A minibinder against a DUF2059 protein from Aquimarina

The surface that the binder covered on this DUF2059 domain-containing protein from Aquimarina was largely helical, with exposed methionine and tyrosine side chains lying among polar ones. The binder was a 65-residue chain of two helices joined by a loop. Every structure and every effect on binding described here was predicted by computation, not measured.

Target sequence: MKNRFIGLVLFFIISLQSIAQQPTLTESVTQYLNINGTTEQYEHAVSSLLVMLKQQYASKNVPDTVWDELSQHKPTAINQIKAMLVSAYRSHFDQVEINDMIDFYKTPTGQQMIKDQTKLTQEDRDKMSFFYNSPTGKKILDESDALNKSVSEISENWSRGLYKSMTALLAEKGYVL

Starting binder sequence: MNEEFIKFLEEELKALEERHKKKIKKISKNYDDNDPDIYKIFKDEFSIKSIEMIILKFLIKYLKE

Backbone model:
Amino acid sequence: MKNRFIGLVLFFIISLQSIAQQPTLTESVTQYLNINGTTEQYEHAVSSLLVMLKQQYASKNVPDTVWDELSQHKPTAINQIKAMLVSAYRSHFDQVEINDMIDFYKTPTGQQMIKDQTKLTQEDRDKMSFFYNSPTGKKILDESDALNKSVSEISENWSRGLYKSMTALLAEKGYVL
Amino acid sequence: MNEEFIKFLEEELKALEERHKKKIKKISKNYDDNDPDIYKIFKDEFSIKSIEMIILKFLIKYLKE
């Protein structure tokens, strides 16, 4: 009796550990956005917006310390857009599909697609063809138009909010157009 | 006062659109009709990754209102 009770407890513990170690779909999509170049692109976009704001405010003599302070809002802006994108991706892909996408983008081929698509080798193109002919790859292509529309709407709304929040911060410091 | 800034933004947008067109054209030389829809892969992914164009289009529209 004692050994059978211990065996049941171990089986239960193993099952709980297995569940607790699995990433949620939200966590997996977040990882995907980090490794497929999306996070980096939005980081660049925030920096580009700050450059555009500097041009717009060129005649207002805004000190560099104010621009540095605005730059400190970048991580918050990135977390906001990533949360919105996670919601969009979850409506289009399941856990298995996101795992397959993560696995592909972790490869040297996947990383080369992010770095410079004009330098993909024939070996890279063969690996891309294999992936995009898989069930997950075909799902990406089938969902692409709808996902791109959602991402574009999300990005416009995010950009509007970001611009308004930065101009409001400038106004609080006495800098207005 | 916004007119000079709007013109600057329009020139930046035009430059980005031309770079995007050139990039897609260069990539497409390496693929044929039997490949997966690589134009969809790169055209749509490049559009997603061109957040700078989204920002420029928004600002131009917003400032003209």
């Amino acid at each position: 009796m004692k050994n059978r009770f211990i065996g049941l407890v171990l089986f239960f513990i193993i099952s709980l550990q297995s569940i607790a170690q699995q990433p949620t779909l939200t966590e997996s999509v977040t990882q995907y956005l980090n490794i497929n170049g999306t996070t980096e692109q939005y980081e660049h976009a925030v920096s580009s917006l700050l450059v555009m704001l500097k041009q717009q405010y060129a005649s207002k003599n805004v000190p560099d310390t104010v621009w540095d302070e605005l730059s400190q809002h970048k991580p918050t802006a990135i977390n906001q857009i990533k949360a919105m994108l996670v919601s969009a991706y979850r409506s289009h892909f399941d856990q298995v599909e996101i795992n397959d996408m993560i696995d592909f983008y972790k490869t040297p081929t996947g990383q080369q697609m992010i770095k410079d698509q004009t330098k993909l080798t024939q070996e890279d193109r063969d690996k891309m063809s294999f992936f995009y002919n898989s069930p997950t790859g075909k799902k990406i292509l089938d969902e692409s138009d709808a996902l791109n529309k959602s991402v574009s709407e999300i990005s416009e709304n995010w950009s509007r909010g970001l611009y308004k929040s930065m101009t409001a911060l400038l106004a609080e410091k006495g800098y207005v157009l | 006062m916004n007119e000079e800034f709007i013109k600057f933004l329009e020139e930046e947008l035009k430059a980005l659109e031309e770079r995007h067109k050139k990039k897609i054209k260069k990539i497409s030389k390496n693929y044929d009709d039997n490949d997966p829809d690589i134009y969809k892969i790169f055209k749509d992914e490049f559009s997603i990754k061109s957040i700078e164009m989204i920002i420029l289009k928004f600002l131009i529209k917003y400032l003209k209102e």

Each step mutated the incumbent, the best design so far, and was judged against it. Mutations are always in the binder.

The first step was Leu9→Glu/Ile48→Tyr/Ile55→Met. Leu9 had rested on the target's Met52, Ile48 on its Asn148, and Ile55 on its Ala45, Leu49 and Met52. The modelled interaction got weaker, and the binder shifted. Tyr48 lay against the target's Gln41, Tyr42, Ala45 and Ser155, Met55 moved to its Met113 and Ile114, and Glu9 found no partner. Losing nonpolar cover over Met52 may have contributed.

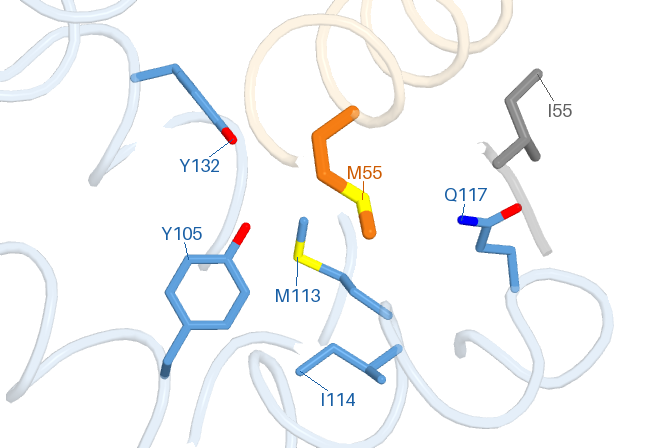
Ile55→Met in superposed binders near target Met113, Ile114 and Gln117, with the old side chain gray, the new one orange and target residues blue. Dashes in these pictures mark polar contacts in a single prediction; some don't hold up in repeat predictions, and the text doesn't count them.

Glu52→Asp shortened a side chain that had hydrogen-bonded to the target's His44 and Ser48 and packed against that serine. The variant was predicted to bind more weakly. Aspartate kept only the bond to His44, suggesting that contact with Ser48 mattered.

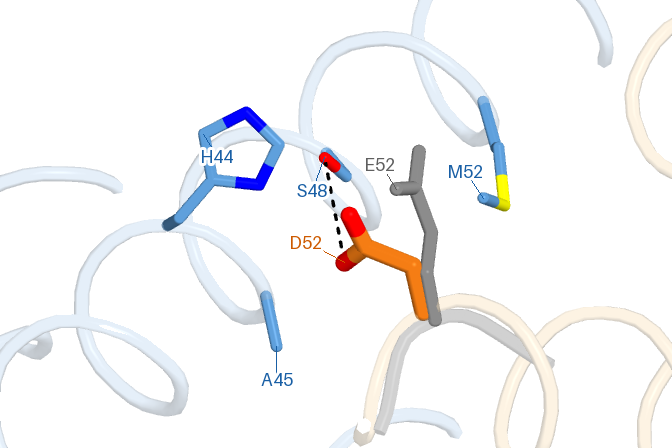
Glu52→Asp beside target His44, Ala45 and Ser48.

Ile27→Asn changed a first-helix residue that lay on the target's loop residues Gln117 and Thr118. A much weaker binder was expected, and no reliable binding arrangement emerged. Although both partners are polar, their carbon atoms probably offered a packing surface better suited to isoleucine than to an amide.

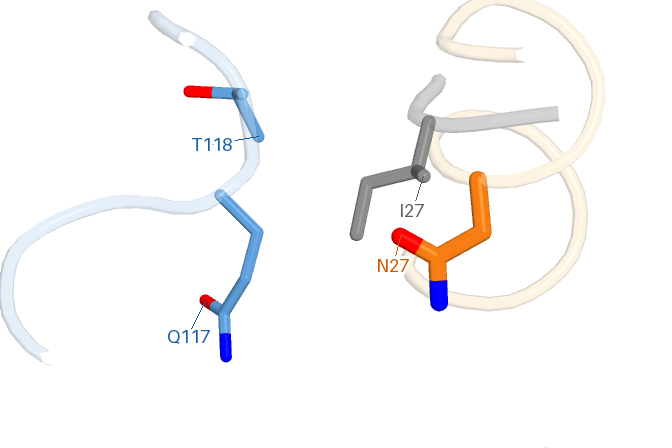
Ile27→Asn, superposed beside target Gln117 and Thr118.

Phe58→Trp enlarged a second-helix ring that sat against the target's Glu156, Ser159, Arg160 and Tyr163. The modelled interaction got stronger, and this variant became the incumbent. Tryptophan kept all those neighbours and added a hydrogen bond to Ser159, while the binder's Tyr62 lost its contacts. The indole probably suited this partly polar site by combining a broad face with a hydrogen-bond donor.

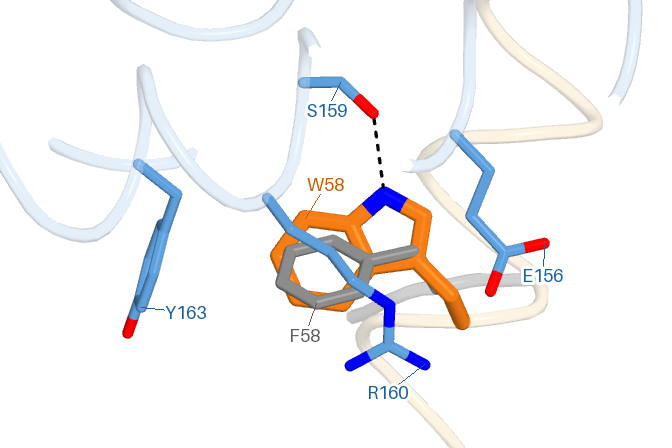
Phe58→Trp among target Glu156, Ser159, Arg160 and Tyr163.

In Glu12→Phe/Ile38→Val/Ile41→Val, only Ile41 had held steady contacts, with the target's Tyr132 and Leu141. The design was predicted to bind far more weakly. The binder shifted, and none of the new residues engaged the target. Valine may have been too short at 41, though the other mutations could have disturbed the binder's own fold.

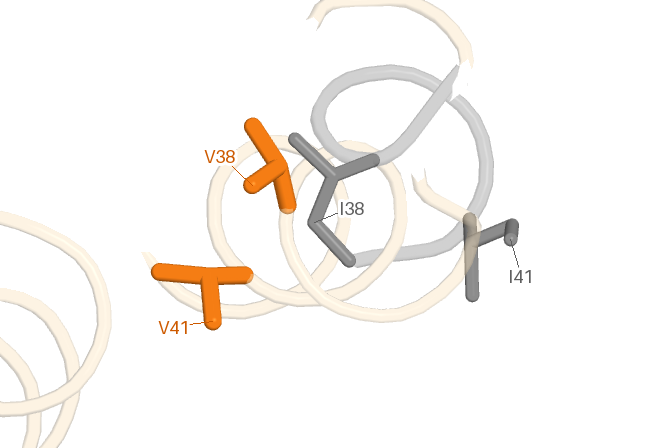
Ile41→Val and Ile38→Val in superposed binders, with no target residue near enough to draw.

Next came Phe8→Asp/Phe42→His/Ile54→Tyr. On the target, Phe8 had touched Gln55, Phe42 had lain among Gln117, Leu120 and Met128, and Ile54 had met Ser152, Ser155 and Glu156. The modelled interaction became much weaker. Asp8 lost contact, His42 hydrogen-bonded to Gln117 but left Leu120, and Tyr54 only grazed Ser152. The new bond apparently could not repay the lost packing.

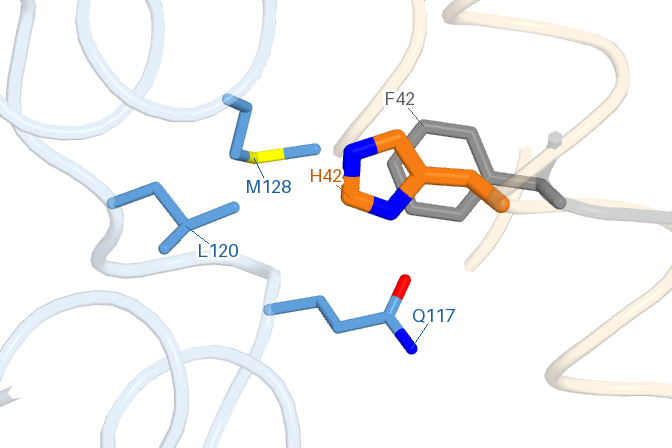
Phe42→His beside target Gln117, Leu120 and Met128.

Phe8→Asn/Asn30→Asp/Asp44→Thr altered the ring on the target's Gln55 and an asparagine against its Arg125. It also replaced an aspartate that bonded to the target's Ser144 and Asn148 but lay near the like charge of its Asp145. Predicted binding was essentially unchanged, and the incumbent stayed. Asp30 formed a salt bridge with Arg125 and Thr44 removed the charge conflict, but Asn8 made no contact and the binder's Leu9 left the target's Met52. Gains and losses may have cancelled.

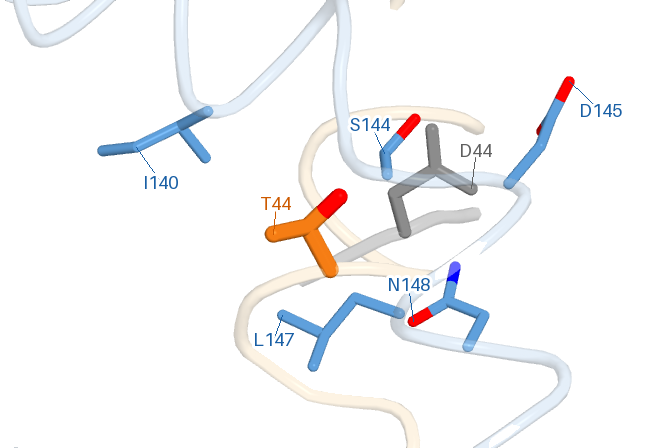
Asp44→Thr near target Ser144, Asp145 and Asn148.

Leu9→Val/Ile51→Val/Leu63→Ile followed. Leu9 had covered the target's Met52, Ile51 had fitted against its Gln41, Tyr42 and Ala45, and Leu63 had just brushed its Gln56. This was expected to be a far weaker binder, and it could not be placed with confidence. Shortening two packing residues at once was a plausible cause.

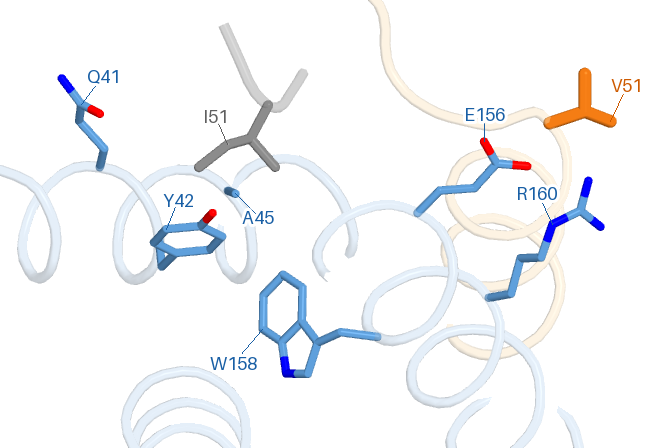
Ile51→Val, superposed near target Gln41, Tyr42 and Ala45.

In Pro36→Lys/Asp44→Glu/Lys49→Asn, the loop proline had rested on the target's Ser129 and Tyr132, Asp44 had bonded to its Ser144 and Asn148, and Lys49 had no steady partner. The modelled interaction weakened sharply. The binder docked differently, with Asn49 bonding to the target's Gln41 and Asn148 while Lys36 and Glu44 held no lasting contact. Removing the proline may have loosened the loop between the helices.

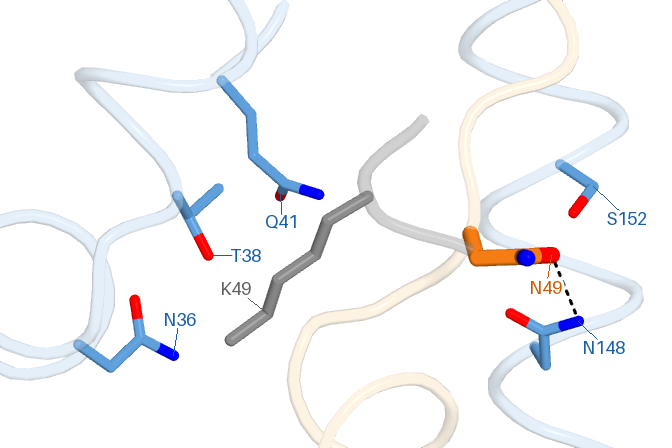
Lys49→Asn near target Gln41, Asn148 and Ser152.

Ile48→Asp/Ile51→Leu/Leu59→Tyr involved an isoleucine with no steady contact in the incumbent, another on the target's Gln41, Tyr42 and Ala45, and a leucine on its Tyr163. Much weaker binding was predicted. Asp48 stayed unpaired and Leu51 lost Gln41, while Tyr59 added the target's Met52 and Gln56 as the binder's Ile55 left Met52. The tyrosine may have displaced useful packing, and a charge at 48 may have been costly so near the interface.

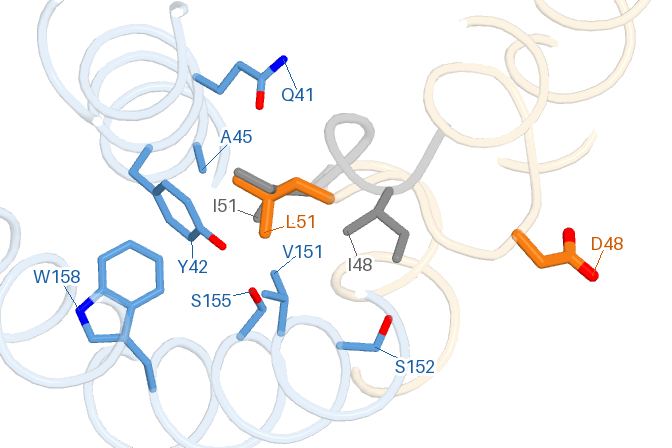
Ile51→Leu and Ile48→Asp near target Gln41, Tyr42, Ala45 and Ser155.

Before Tyr31→Trp/Glu45→Val/Trp58→Gln, Tyr31 had leaned on the target's Arg125, Glu45 had bonded to its Tyr105, and Trp58 had occupied the site by its Ser159 and Tyr163. The variant was expected to be a much weaker binder. It took a different orientation, with Trp31 at the target's Met52, Gln56 and Tyr163, Gln58 at its Gln117, and Val45 free. Losing the ring at 58 plausibly removed an anchor.

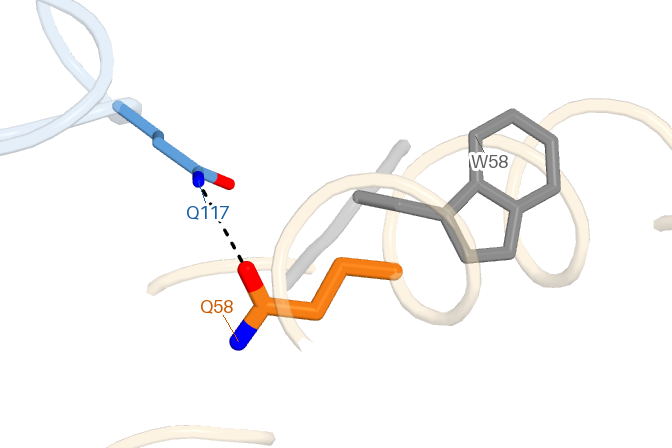
Trp58→Gln in superposed binders, with target Gln117.

Phe5→Thr/Asn30→Tyr/Leu59→Ile replaced a ring spanning the target's Met52, Gln55 and Gln56, along with the partners of its Arg125 and Tyr163. The modelled interaction got far weaker, leaving no dependable placement. Threonine probably could not cover the same surface, although its effect was not isolated.

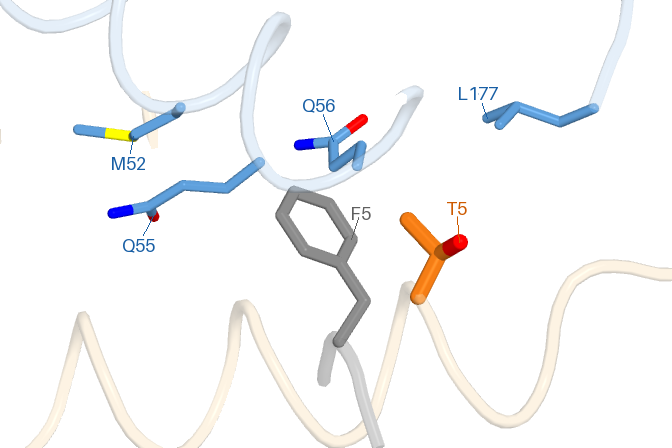
Phe5→Thr near target Met52, Gln55 and Gln56.

Phe5→Leu/Tyr31→Phe/Leu56→Ser changed that same ring, the tyrosine on the target's Arg125, and a leucine on its Met52. The design was predicted to bind more weakly. Phe31 kept Arg125 and added the target's Met128, but Leu5 retained only its Gln56 and Ser56 scarcely reached Met52. Thinner packing around the methionine was again a likely cause.

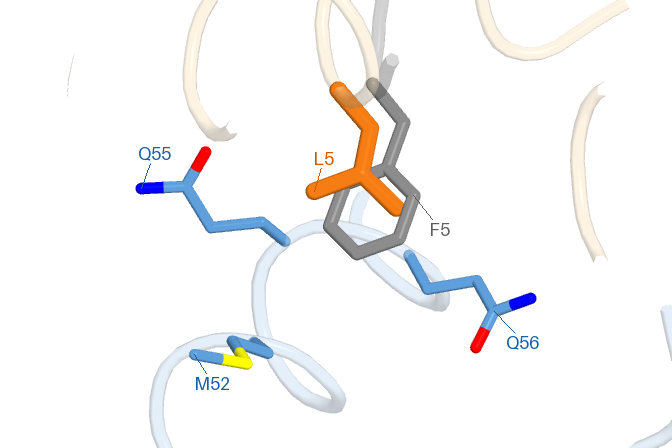
Phe5→Leu beside target Met52, Gln55 and Gln56.

Phe5→Leu/Asp44→Ile/Leu56→Phe revisited those two partners of the target's Met52, together with the aspartate bonded to its Ser144 and Asn148. A far weaker binder was expected. Phe56 held Met52, but Leu5 again touched only the target's Gln56, Ile44 made no hydrogen bonds, and the binder's Ile27 and Asn30 lost packing contacts. The damage was probably spread over several sites.

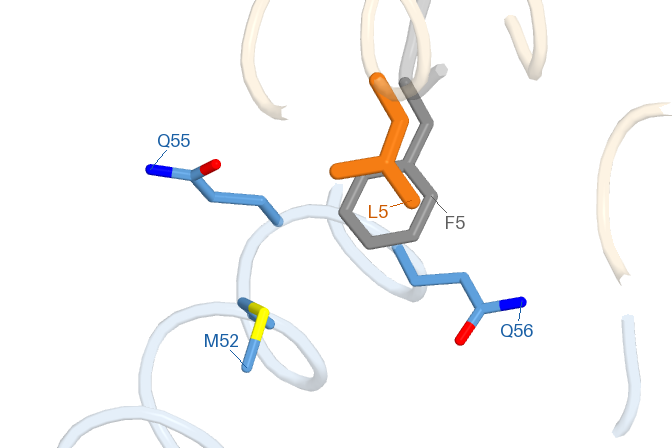
Phe5→Leu with target Met52, Gln55 and Gln56.

Leu59→Ile, made alone, moved the branch point of a side chain resting on the target's Tyr163. The modelled interaction got weaker. Isoleucine kept Tyr163 and also reached the target's Met52, so the contacts did not explain the result. Its lower preference for helices may have played a part.

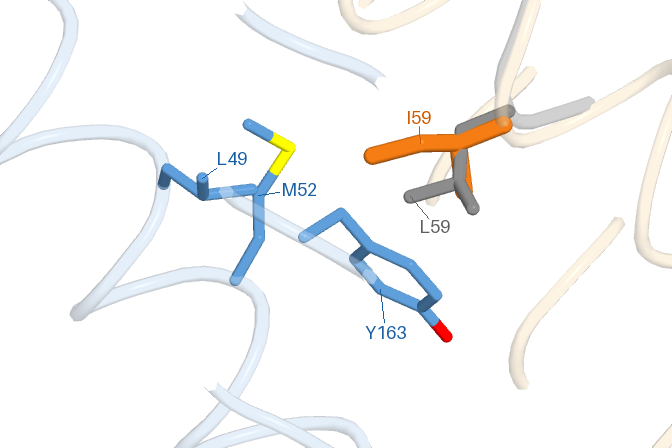
Leu59→Ile near target Leu49, Met52 and Tyr163.

In Phe8→Trp/Lys49→Asn/Glu52→Val, Phe8 had touched the target's Gln55, Lys49 had been free, and Glu52 had bonded to its His44 and Ser48. The variant was predicted to bind more tightly and became the incumbent. Trp8 spread across the target's Val51, Met52 and Gln55, Val52 packed against its Ala45 and Ser48, and Asn49 had no steady contact. Broader nonpolar packing along this target helix probably outweighed the lost hydrogen bonds, though no single mutation could be credited.

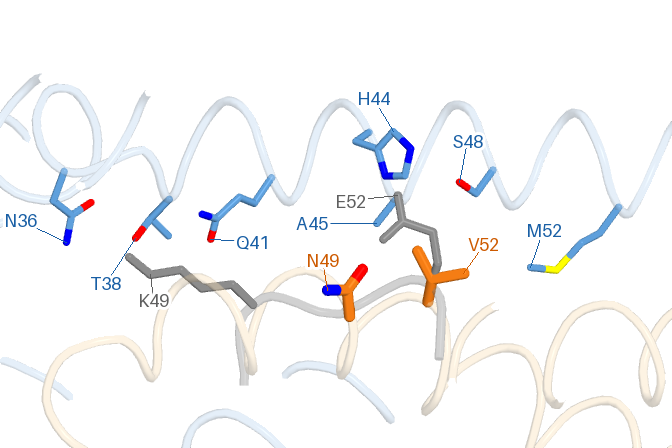
Glu52→Val and Lys49→Asn near target Gln41, His44, Ala45 and Ser48.

The best design overall carried Phe8→Trp/Lys49→Asn/Glu52→Val/Phe58→Trp. It was expected to be a stronger binder than the starting design, and its interface was modelled with confidence.

Final binder sequence: MNEEFIKWLEEELKALEERHKKKIKKISKNYDDNDPDIYKIFKDEFSINSIVMIILKWLIKYLKE

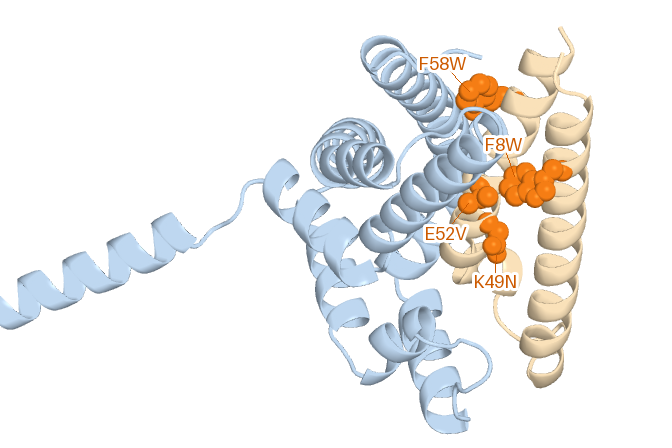
The whole final complex, with the target pale blue, the binder pale orange and the side chains that differ from the start as orange spheres.

The predictions favored generous nonpolar cover of the target's Met52, supplied by the binder's Phe5, Trp8, Leu9, Ile55 and Leu56. Single mutations supported tryptophan at binder position 58 beside the target's Ser159 and Tyr163, leucine at 59 on that tyrosine, and isoleucine at 27 on the target's Gln117 and Thr118. Position 52 seemed to need a side chain that reached the target's Ser48, as glutamate and valine did and aspartate did not. Combined mutations argued less directly for keeping the binder's Pro36, Ile41, Phe42, Ile51 and Ile54, and a small polar residue at 44. The predictions generally disfavored shrinking these packing residues or making them polar, and new contacts offered little when they came at the cost of existing packing or a displaced binder.